# A Nanobody Against the Helical Face of an Acyl Carrier Protein

The site on this gammaproteobacterial acyl carrier protein posed a problem of mixed chemistry. Its helices placed carboxylates beside aliphatic and aromatic side chains, so a binder had to cover hydrophobic surface without stranding charged groups away from water.

Target: MTSIQNQIEELLGTFWDEREIAIASDPTSINDLGAPMDSLTACEAMIDIDVIVGKKVPVEVVIRNGGYESRDQFIQQVTEGVLTYLGKGNE

Starting nanobody: EVQLVESGGGLVQAGGSLGLSCSASGLTSRILFMGWYRQAPGKQREFVARIFPSGDTDYADTVKGRFTISRDNAKNTVYLQMNSLKPEDTAVYYCSSYVLRSGQYWGQGTLVTVSS

A model of the two together, with the target as the first chain:
């Protein structure tokens, strides 16, 4: 059960860290609504998520409109959204 | 850009074992996972195994319990230990890496032949 959760979290952490480097290299960059990870950029992570989970997960049920303010928030909320969508009827 | 080099293929008798290795070079910082696929003559390329930097692994049902994927994090190298080999394992084995936001990259392949 937890293997797919760990893989999603690892992906999202790598995604955040790579994006943080890109933001730091552009001093004029401003996140949507002031968040470090804007919602449009966060939606890009779903392309890679679909690969890991083997099916299309709708961005609108996972990615929040205001973006994310921290690494932990991004990882936790996106992972929870993906697992909730996938976990549907598995109990 | 990522470049993948496989090694270790060859001829082996059924029931035997063989180890494959693959090293990655180039822009390896965005590699999310590495793995192995295989393609038998006349068939589609199929997933065999993948491994994440954390050590988490996934296997195709047809190889579970017989194949083990591992990695050397310091060298960006992955290994596939193949045990209890069967003639149906005969294929060209391709190393792969998934690069965040760029997709999947492939090595040139290494032939594994399992004789009965």

All structures and binding effects described here, however plausible, were predicted and never measured. Each variant was built on, and compared with, the best design so far, called the template. Substitutions were always in the nanobody, whose residues were numbered sequentially along the chain.

## Tyr98 to Leu

Tyr98, in CDR3, hydrogen-bonded to the target's Asp48 and lay against both Asp48 and Val51. With leucine there, predicted recognition improved, and the variant became the template.

Leu98 gave up the hydrogen bond and nestled against target Val51 and Ile52, while neighbouring contacts rearranged. An aliphatic side chain probably suited this hydrophobic patch better than a phenol.

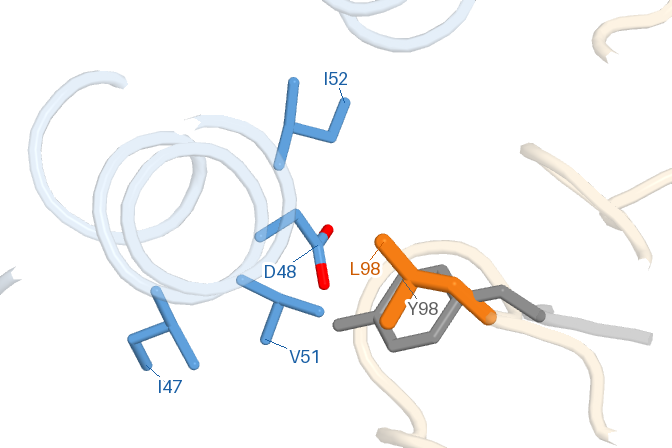
Tyr98 to Leu, with the old side chain gray, the new one orange, and target Asp48, Val51 and Ile52 blue. These views use one predicted model apiece and draw its polar contacts as dashes; the description keeps to bonds found in a majority of the models.

## Arg50 to Ile and Leu98 to Gly

Arg50, in CDR2, hydrogen-bonded to the target's Gln7 and Ile52 backbone, while Leu98 covered Val51 and Ile52. Given both substitutions, the nanobody was expected to bind far worse.

No reliable pose emerged. Isoleucine could not supply arginine's hydrogen bonds, and glycine removed a hydrophobic side chain; either loss might have been responsible.

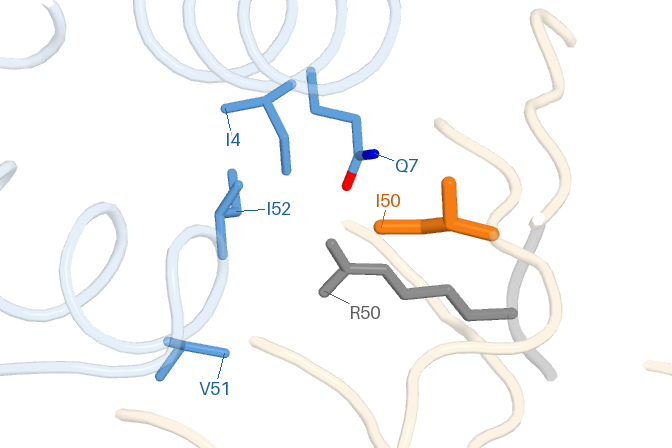
Arg50 to Ile beside target Gln7 and Ile52.

## Arg50 to Phe and Gln104 to Tyr

Arg50 linked the target's Gln7 and Ile52, and Gln104 of CDR3 rested on Val51. This variant's modelled grip was far looser.

Its placement was uncertain. Both variants lacking Arg50 had lost its hydrogen-bond donors, suggesting that these mattered, though neither isolated the position.

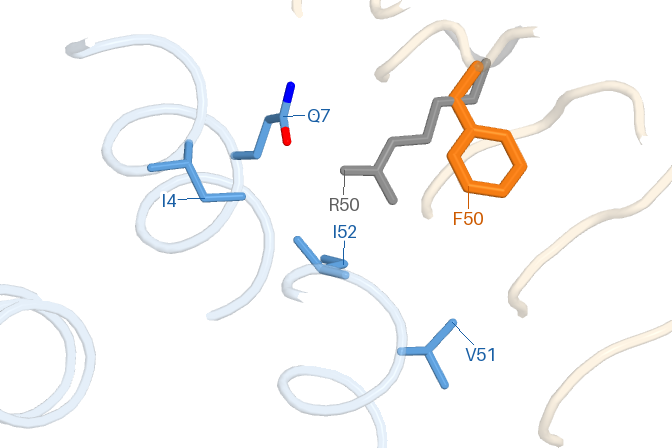
Arg50 to Phe, overlaid on the template's pose, near target Gln7 and Ile52.

## Ser54 to Gly, Asp56 to Lys and Asp58 to Leu

In CDR2, Ser54 hydrogen-bonded to the target's Glu10, Asp56 to Ser3 and Gln7, and Asp58 to Gln7. The variant was predicted to be a much weaker binder.

No dependable complex was obtained, perhaps because so much of the loop's polar network had been altered together.

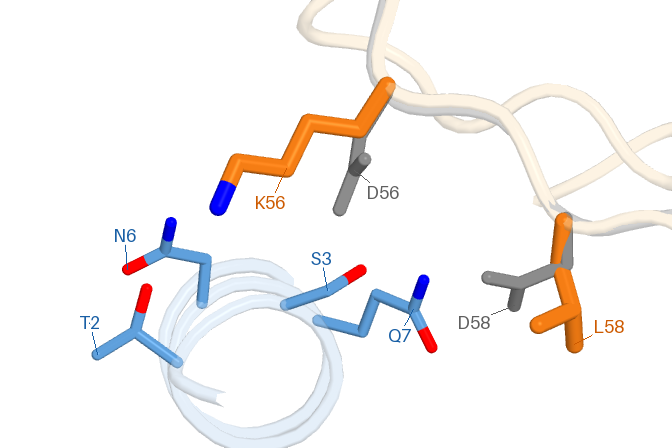
Asp56 to Lys and Asp58 to Leu, overlaid on the template's pose, near target Ser3 and Gln7.

## Asp56 to Ser and Arg101 to Leu

Asp56 bonded to the target's Ser3 and Gln7. Arg101, in CDR3, lay on Phe15, formed a salt bridge with Glu44 and hydrogen-bonded through its backbone to Asp48. Computed affinity increased, and both substitutions were carried forward.

Ser56 retained both partners without bringing negative charge to an acidic target. Leu101 kept the Phe15 contact and backbone bond, and simply leaned on Glu44. The salt bridge appeared dispensable, but the gain could not be assigned to either substitution.

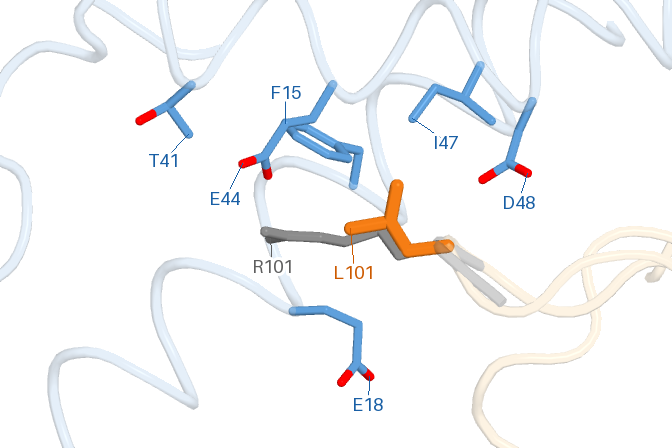
Arg101 to Leu among target Phe15, Glu44 and Asp48.

## Asp58 to Asn

Asp58 hydrogen-bonded to the target's Gln7. With asparagine in its place, predicted recognition deteriorated sharply.

The variant found no trustworthy pose. Since the two side chains were nearly identical in size, the carboxylate itself seemed important, perhaps as a stronger acceptor for the glutamine amide.

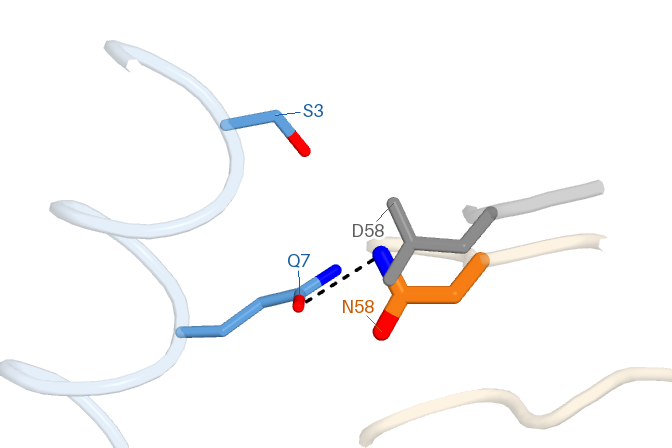
Asp58 to Asn near target Ser3 and Gln7.

## Leu32 to Ile, Ser54 to Arg and Val99 to Leu

Leu32, in CDR1, touched the target's Leu11, Thr14 and Asp48. Ser54 bonded to Glu10 through side chain and backbone, and Val99 of CDR3 grazed Asp48. Given these substitutions, the nanobody was expected to bind far better, and all three entered the template.

Ile32 exchanged target Asp48 for Ile52, a more fitting hydrophobic neighbour. Arg54 kept the backbone bond and lay along Glu10, while Leu99 remained peripheral. The binder's Arg30 also gained packing against target Thr14 and Glu18, and Leu98 against Asp48. Better fit across the hydrophobic centre was a plausible explanation.

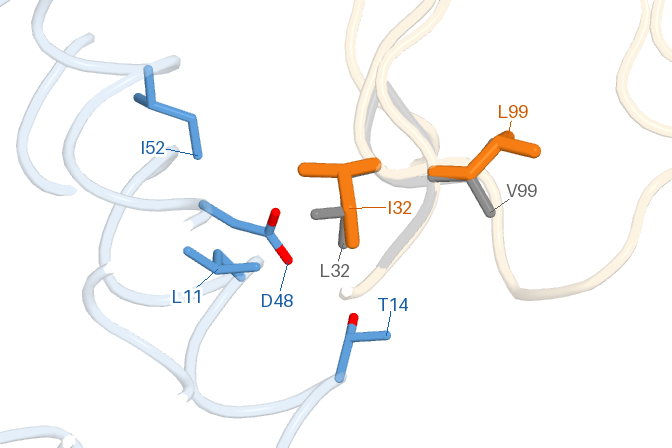
Leu32 to Ile and Val99 to Leu with target Leu11, Thr14, Asp48 and Ile52.

## Asp58 to Tyr

Asp58 still bonded to the target's Gln7. The tyrosine variant's modelled grip was much looser.

The ring spread over target Ser3, Asn6 and Gln7 without replacing that bond. Hydrogen bonds from Ser56 to target Gln7 and from Arg54 to target Glu10 also vanished. New contacts with Glu10 apparently could not repay the disruption.

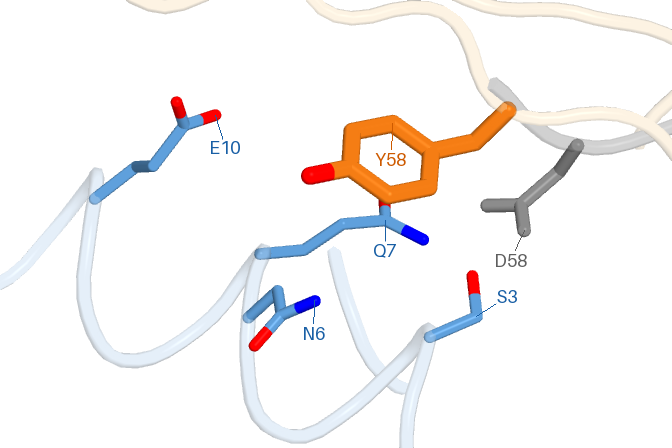
Asp58 to Tyr against target Ser3, Asn6 and Gln7.

## Asp58 to Asn in the newer template

Asp58, partner of the target's Gln7, was again exchanged for its amide. The variant was predicted to be a far weaker binder.

Once more its pose was unresolved, suggesting that improvements elsewhere had not relieved the dependence on aspartate.

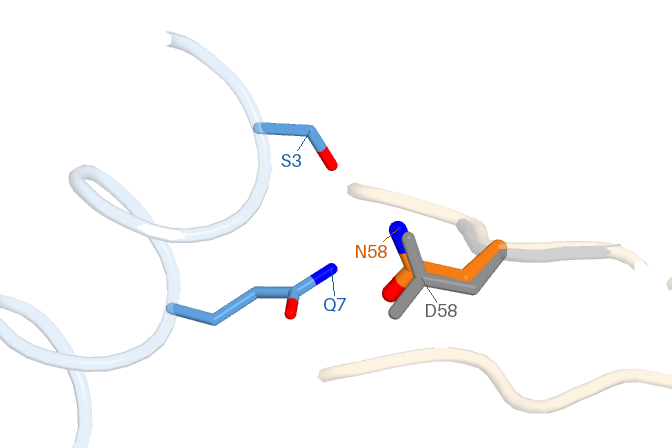
Asp58 to Asn, overlaid on the template's pose, near target Ser3 and Gln7.

## Asp58 to His

Histidine next replaced the aspartate bonded to the target's Gln7. Computed affinity decreased steeply.

No credible binding mode appeared. Imidazole could form hydrogen bonds, but presumably lacked the required charge or geometry.

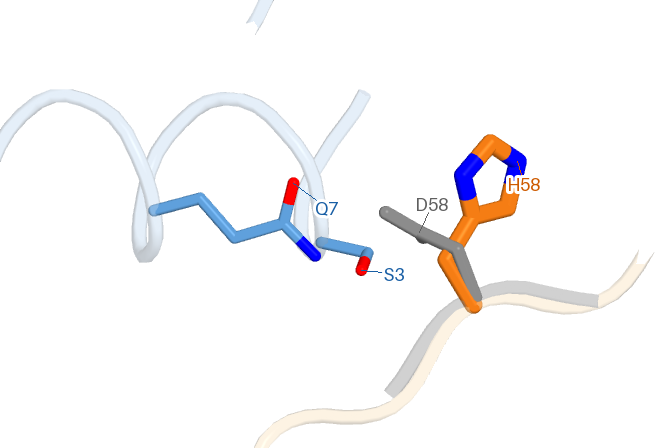
Asp58 to His, overlaid on the template's pose, near target Ser3 and Gln7.

## Ser56 to Thr, Asp58 to Leu and Gln104 to Trp

Ser56 bonded to the target's Ser3 and Gln7, Asp58 bonded to Gln7, and Gln104 only brushed Val51. After these substitutions, predicted recognition deteriorated greatly.

The complex could not be modelled with confidence. Losing Asp58 might alone have sufficed, so little could be inferred about the other two.

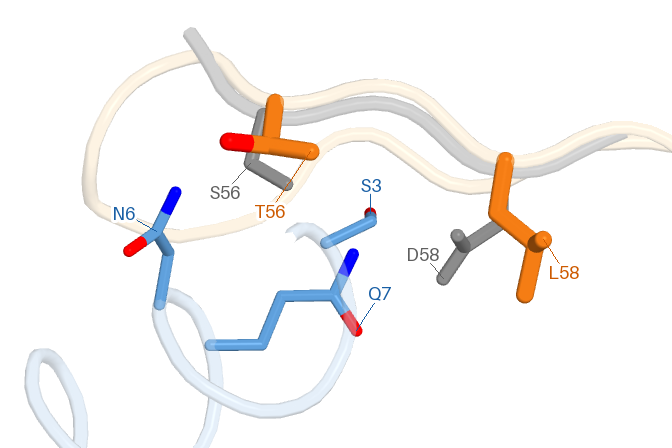
Ser56 to Thr and Asp58 to Leu, overlaid on the template's pose, near target Ser3 and Gln7.

## Arg30 to Pro, Ile32 to Val and Leu98 to Tyr

Arg30, in CDR1, touched the target's Thr14 and formed a salt bridge with Glu18. Ile32 covered Leu11, Thr14 and Ile52, and Leu98 met Asp48 and Val51. So altered, the nanobody was expected to bind much worse.

No convincing pose remained. Proline removed the ion pair and constrained the loop, valine offered less hydrophobic surface, and tyrosine reversed an earlier gain. Any of these could have contributed.

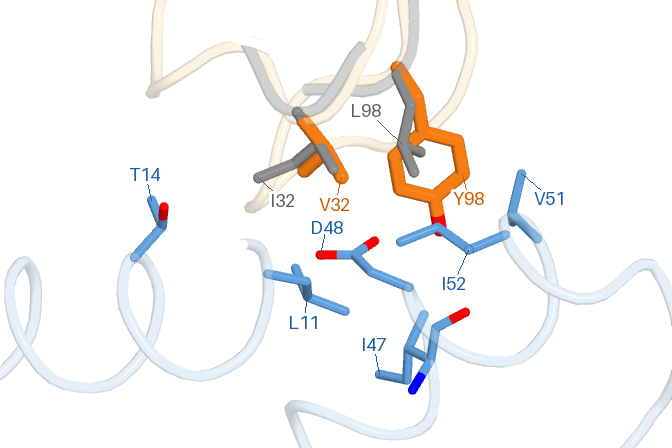
Ile32 to Val and Leu98 to Tyr, overlaid on the template's pose, near target Leu11, Asp48 and Ile52.

## Arg54 to Lys, Thr57 to Leu and Leu101 to Tyr

Arg54 engaged the target's Glu10, Thr57 of CDR2 skimmed Ser3 and Gln7, and Leu101 met Phe15, Glu44 and Asp48. This variant's modelled grip was far looser.

Lys54 preserved arginine's contacts, and Leu57 stayed marginal. Tyr101 kept only target Phe15, forfeiting Glu44 and the backbone bond to Asp48, while Ile32 lost target Ile52. A poorly accommodated ring was a possible, though unisolated, cause.

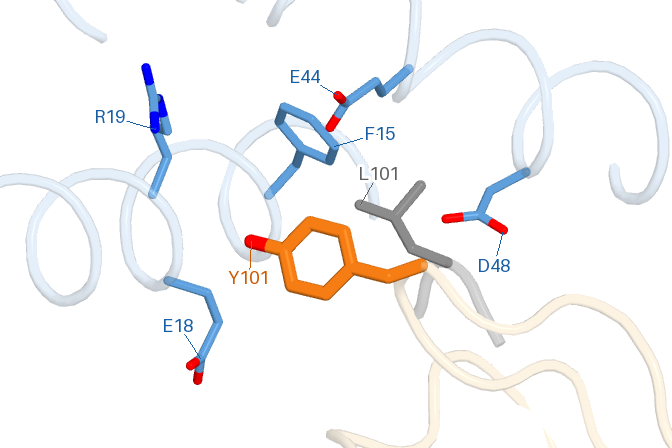
Leu101 to Tyr near target Phe15, Glu44 and Asp48.

## Phe52 to Met and Ser56 to Tyr

The binder's Phe52, in CDR2, lay against target Gln7 and Ile52, while Ser56 bonded to Ser3 and Gln7. The variant was predicted to be a much weaker binder.

The pose shifted. Met52 touched target Gln7 and Glu10, and Tyr56 met Asn6 and Glu10 without serine's hydrogen bonds. Target Ile52 lost its contacts with binder positions 32, 50 and 52, which probably weakened the interface's centre.

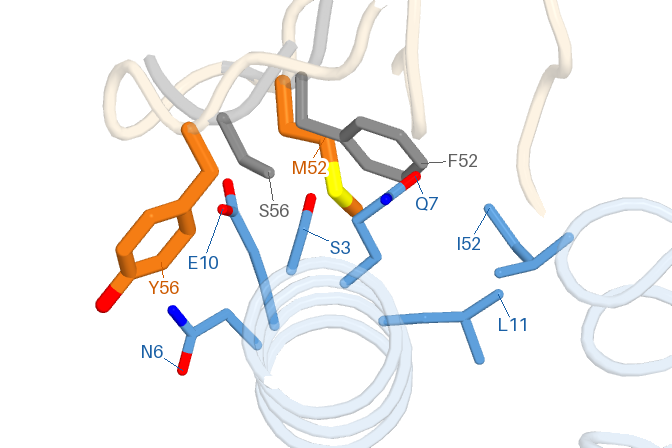
Phe52 to Met and Ser56 to Tyr near target Gln7, Glu10 and Ile52.

## Arg54 to Ser and Leu101 to Arg

Arg54 lay along the target's Glu10, and Leu101 against Phe15 and Glu44. With both original residues restored, computed affinity was roughly maintained, and the template was retained.

Ser54 regained its side-chain bond to target Glu10, Arg101 regained its salt bridge with target Glu44, and both backbone bonds persisted. Unless opposing effects cancelled, the earlier gains had probably owed more to Ser56 and to Ile32 or Leu99.

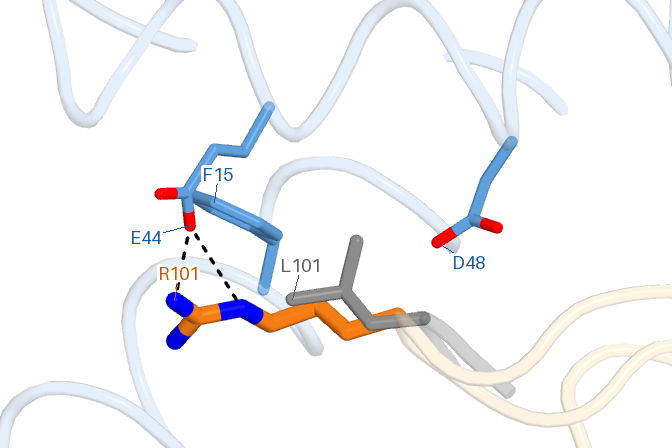
Leu101 to Arg among target Phe15, Glu44 and Asp48.

## Ser56 to Gln, Leu98 to Ile and Leu101 to Ile

Ser56 bonded to the target's Ser3 and Gln7, Leu98 touched Asp48 and Val51, and Leu101 engaged Phe15, Glu44 and Asp48. With all three replaced, predicted recognition deteriorated severely.

No reliable structure was available to explain why. Glutamine's length, or isoleucine's branching near the CDR3 backbone, might have spoiled the fit.

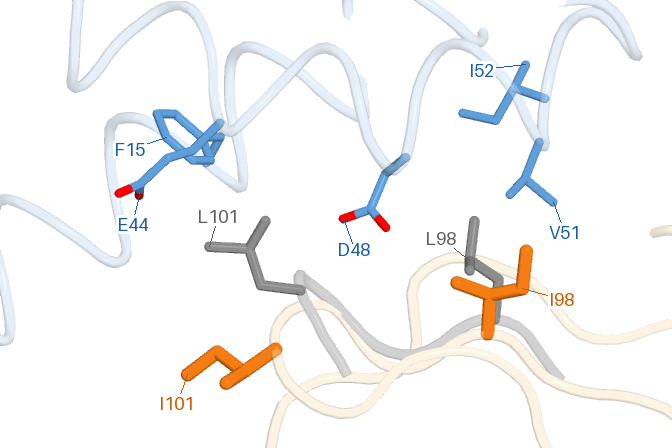
Leu98 to Ile and Leu101 to Ile, overlaid on the template's pose, near target Phe15, Asp48 and Val51.

## What the target asked of a binder

The best design carried Ile32, Arg54, Ser56, Leu98, Leu99 and Leu101. It had a confidently modelled interface and was predicted to bind far better than the starting nanobody.

Final nanobody: EVQLVESGGGLVQAGGSLGLSCSASGLTSRIIFMGWYRQAPGKQREFVARIFPRGSTDYADTVKGRFTISRDNAKNTVYLQMNSLKPEDTAVYYCSSLLLLSGQYWGQGTLVTVSS

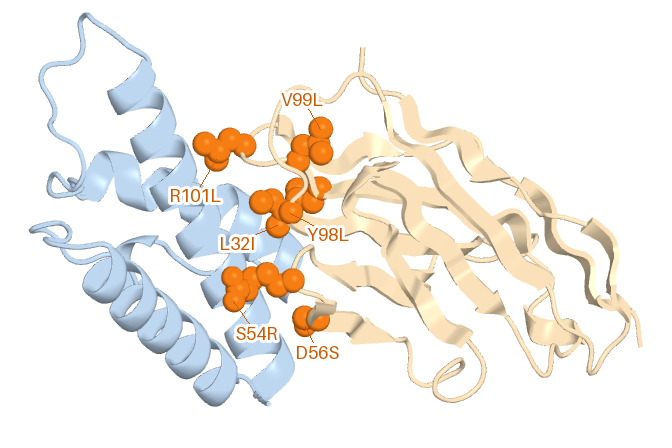
The final complex, with the target pale blue, the binder pale orange and the substituted side chains as orange spheres.

The predictions favored a hydrophobic centre, with the binder's Ile32, Phe33, Phe52 and Leu98 covering target Leu11, Val51 and Ile52, and Leu100 and Leu101 meeting target Phe15. Around it they favored precise polar contacts: Asp58, Arg50 and a small Ser56 converging on target Gln7, and Arg30 pairing with target Glu18. Serine or arginine served at position 54, and leucine or arginine at 101, with backbone bonds to target Glu10 and Asp48 intact.

The clearest thing to avoid was replacing Asp58, even with asparagine. Removing Arg50, placing long or bulky residues at 56, and putting tyrosine at 101 also accompanied large predicted losses, although only in combination with other substitutions.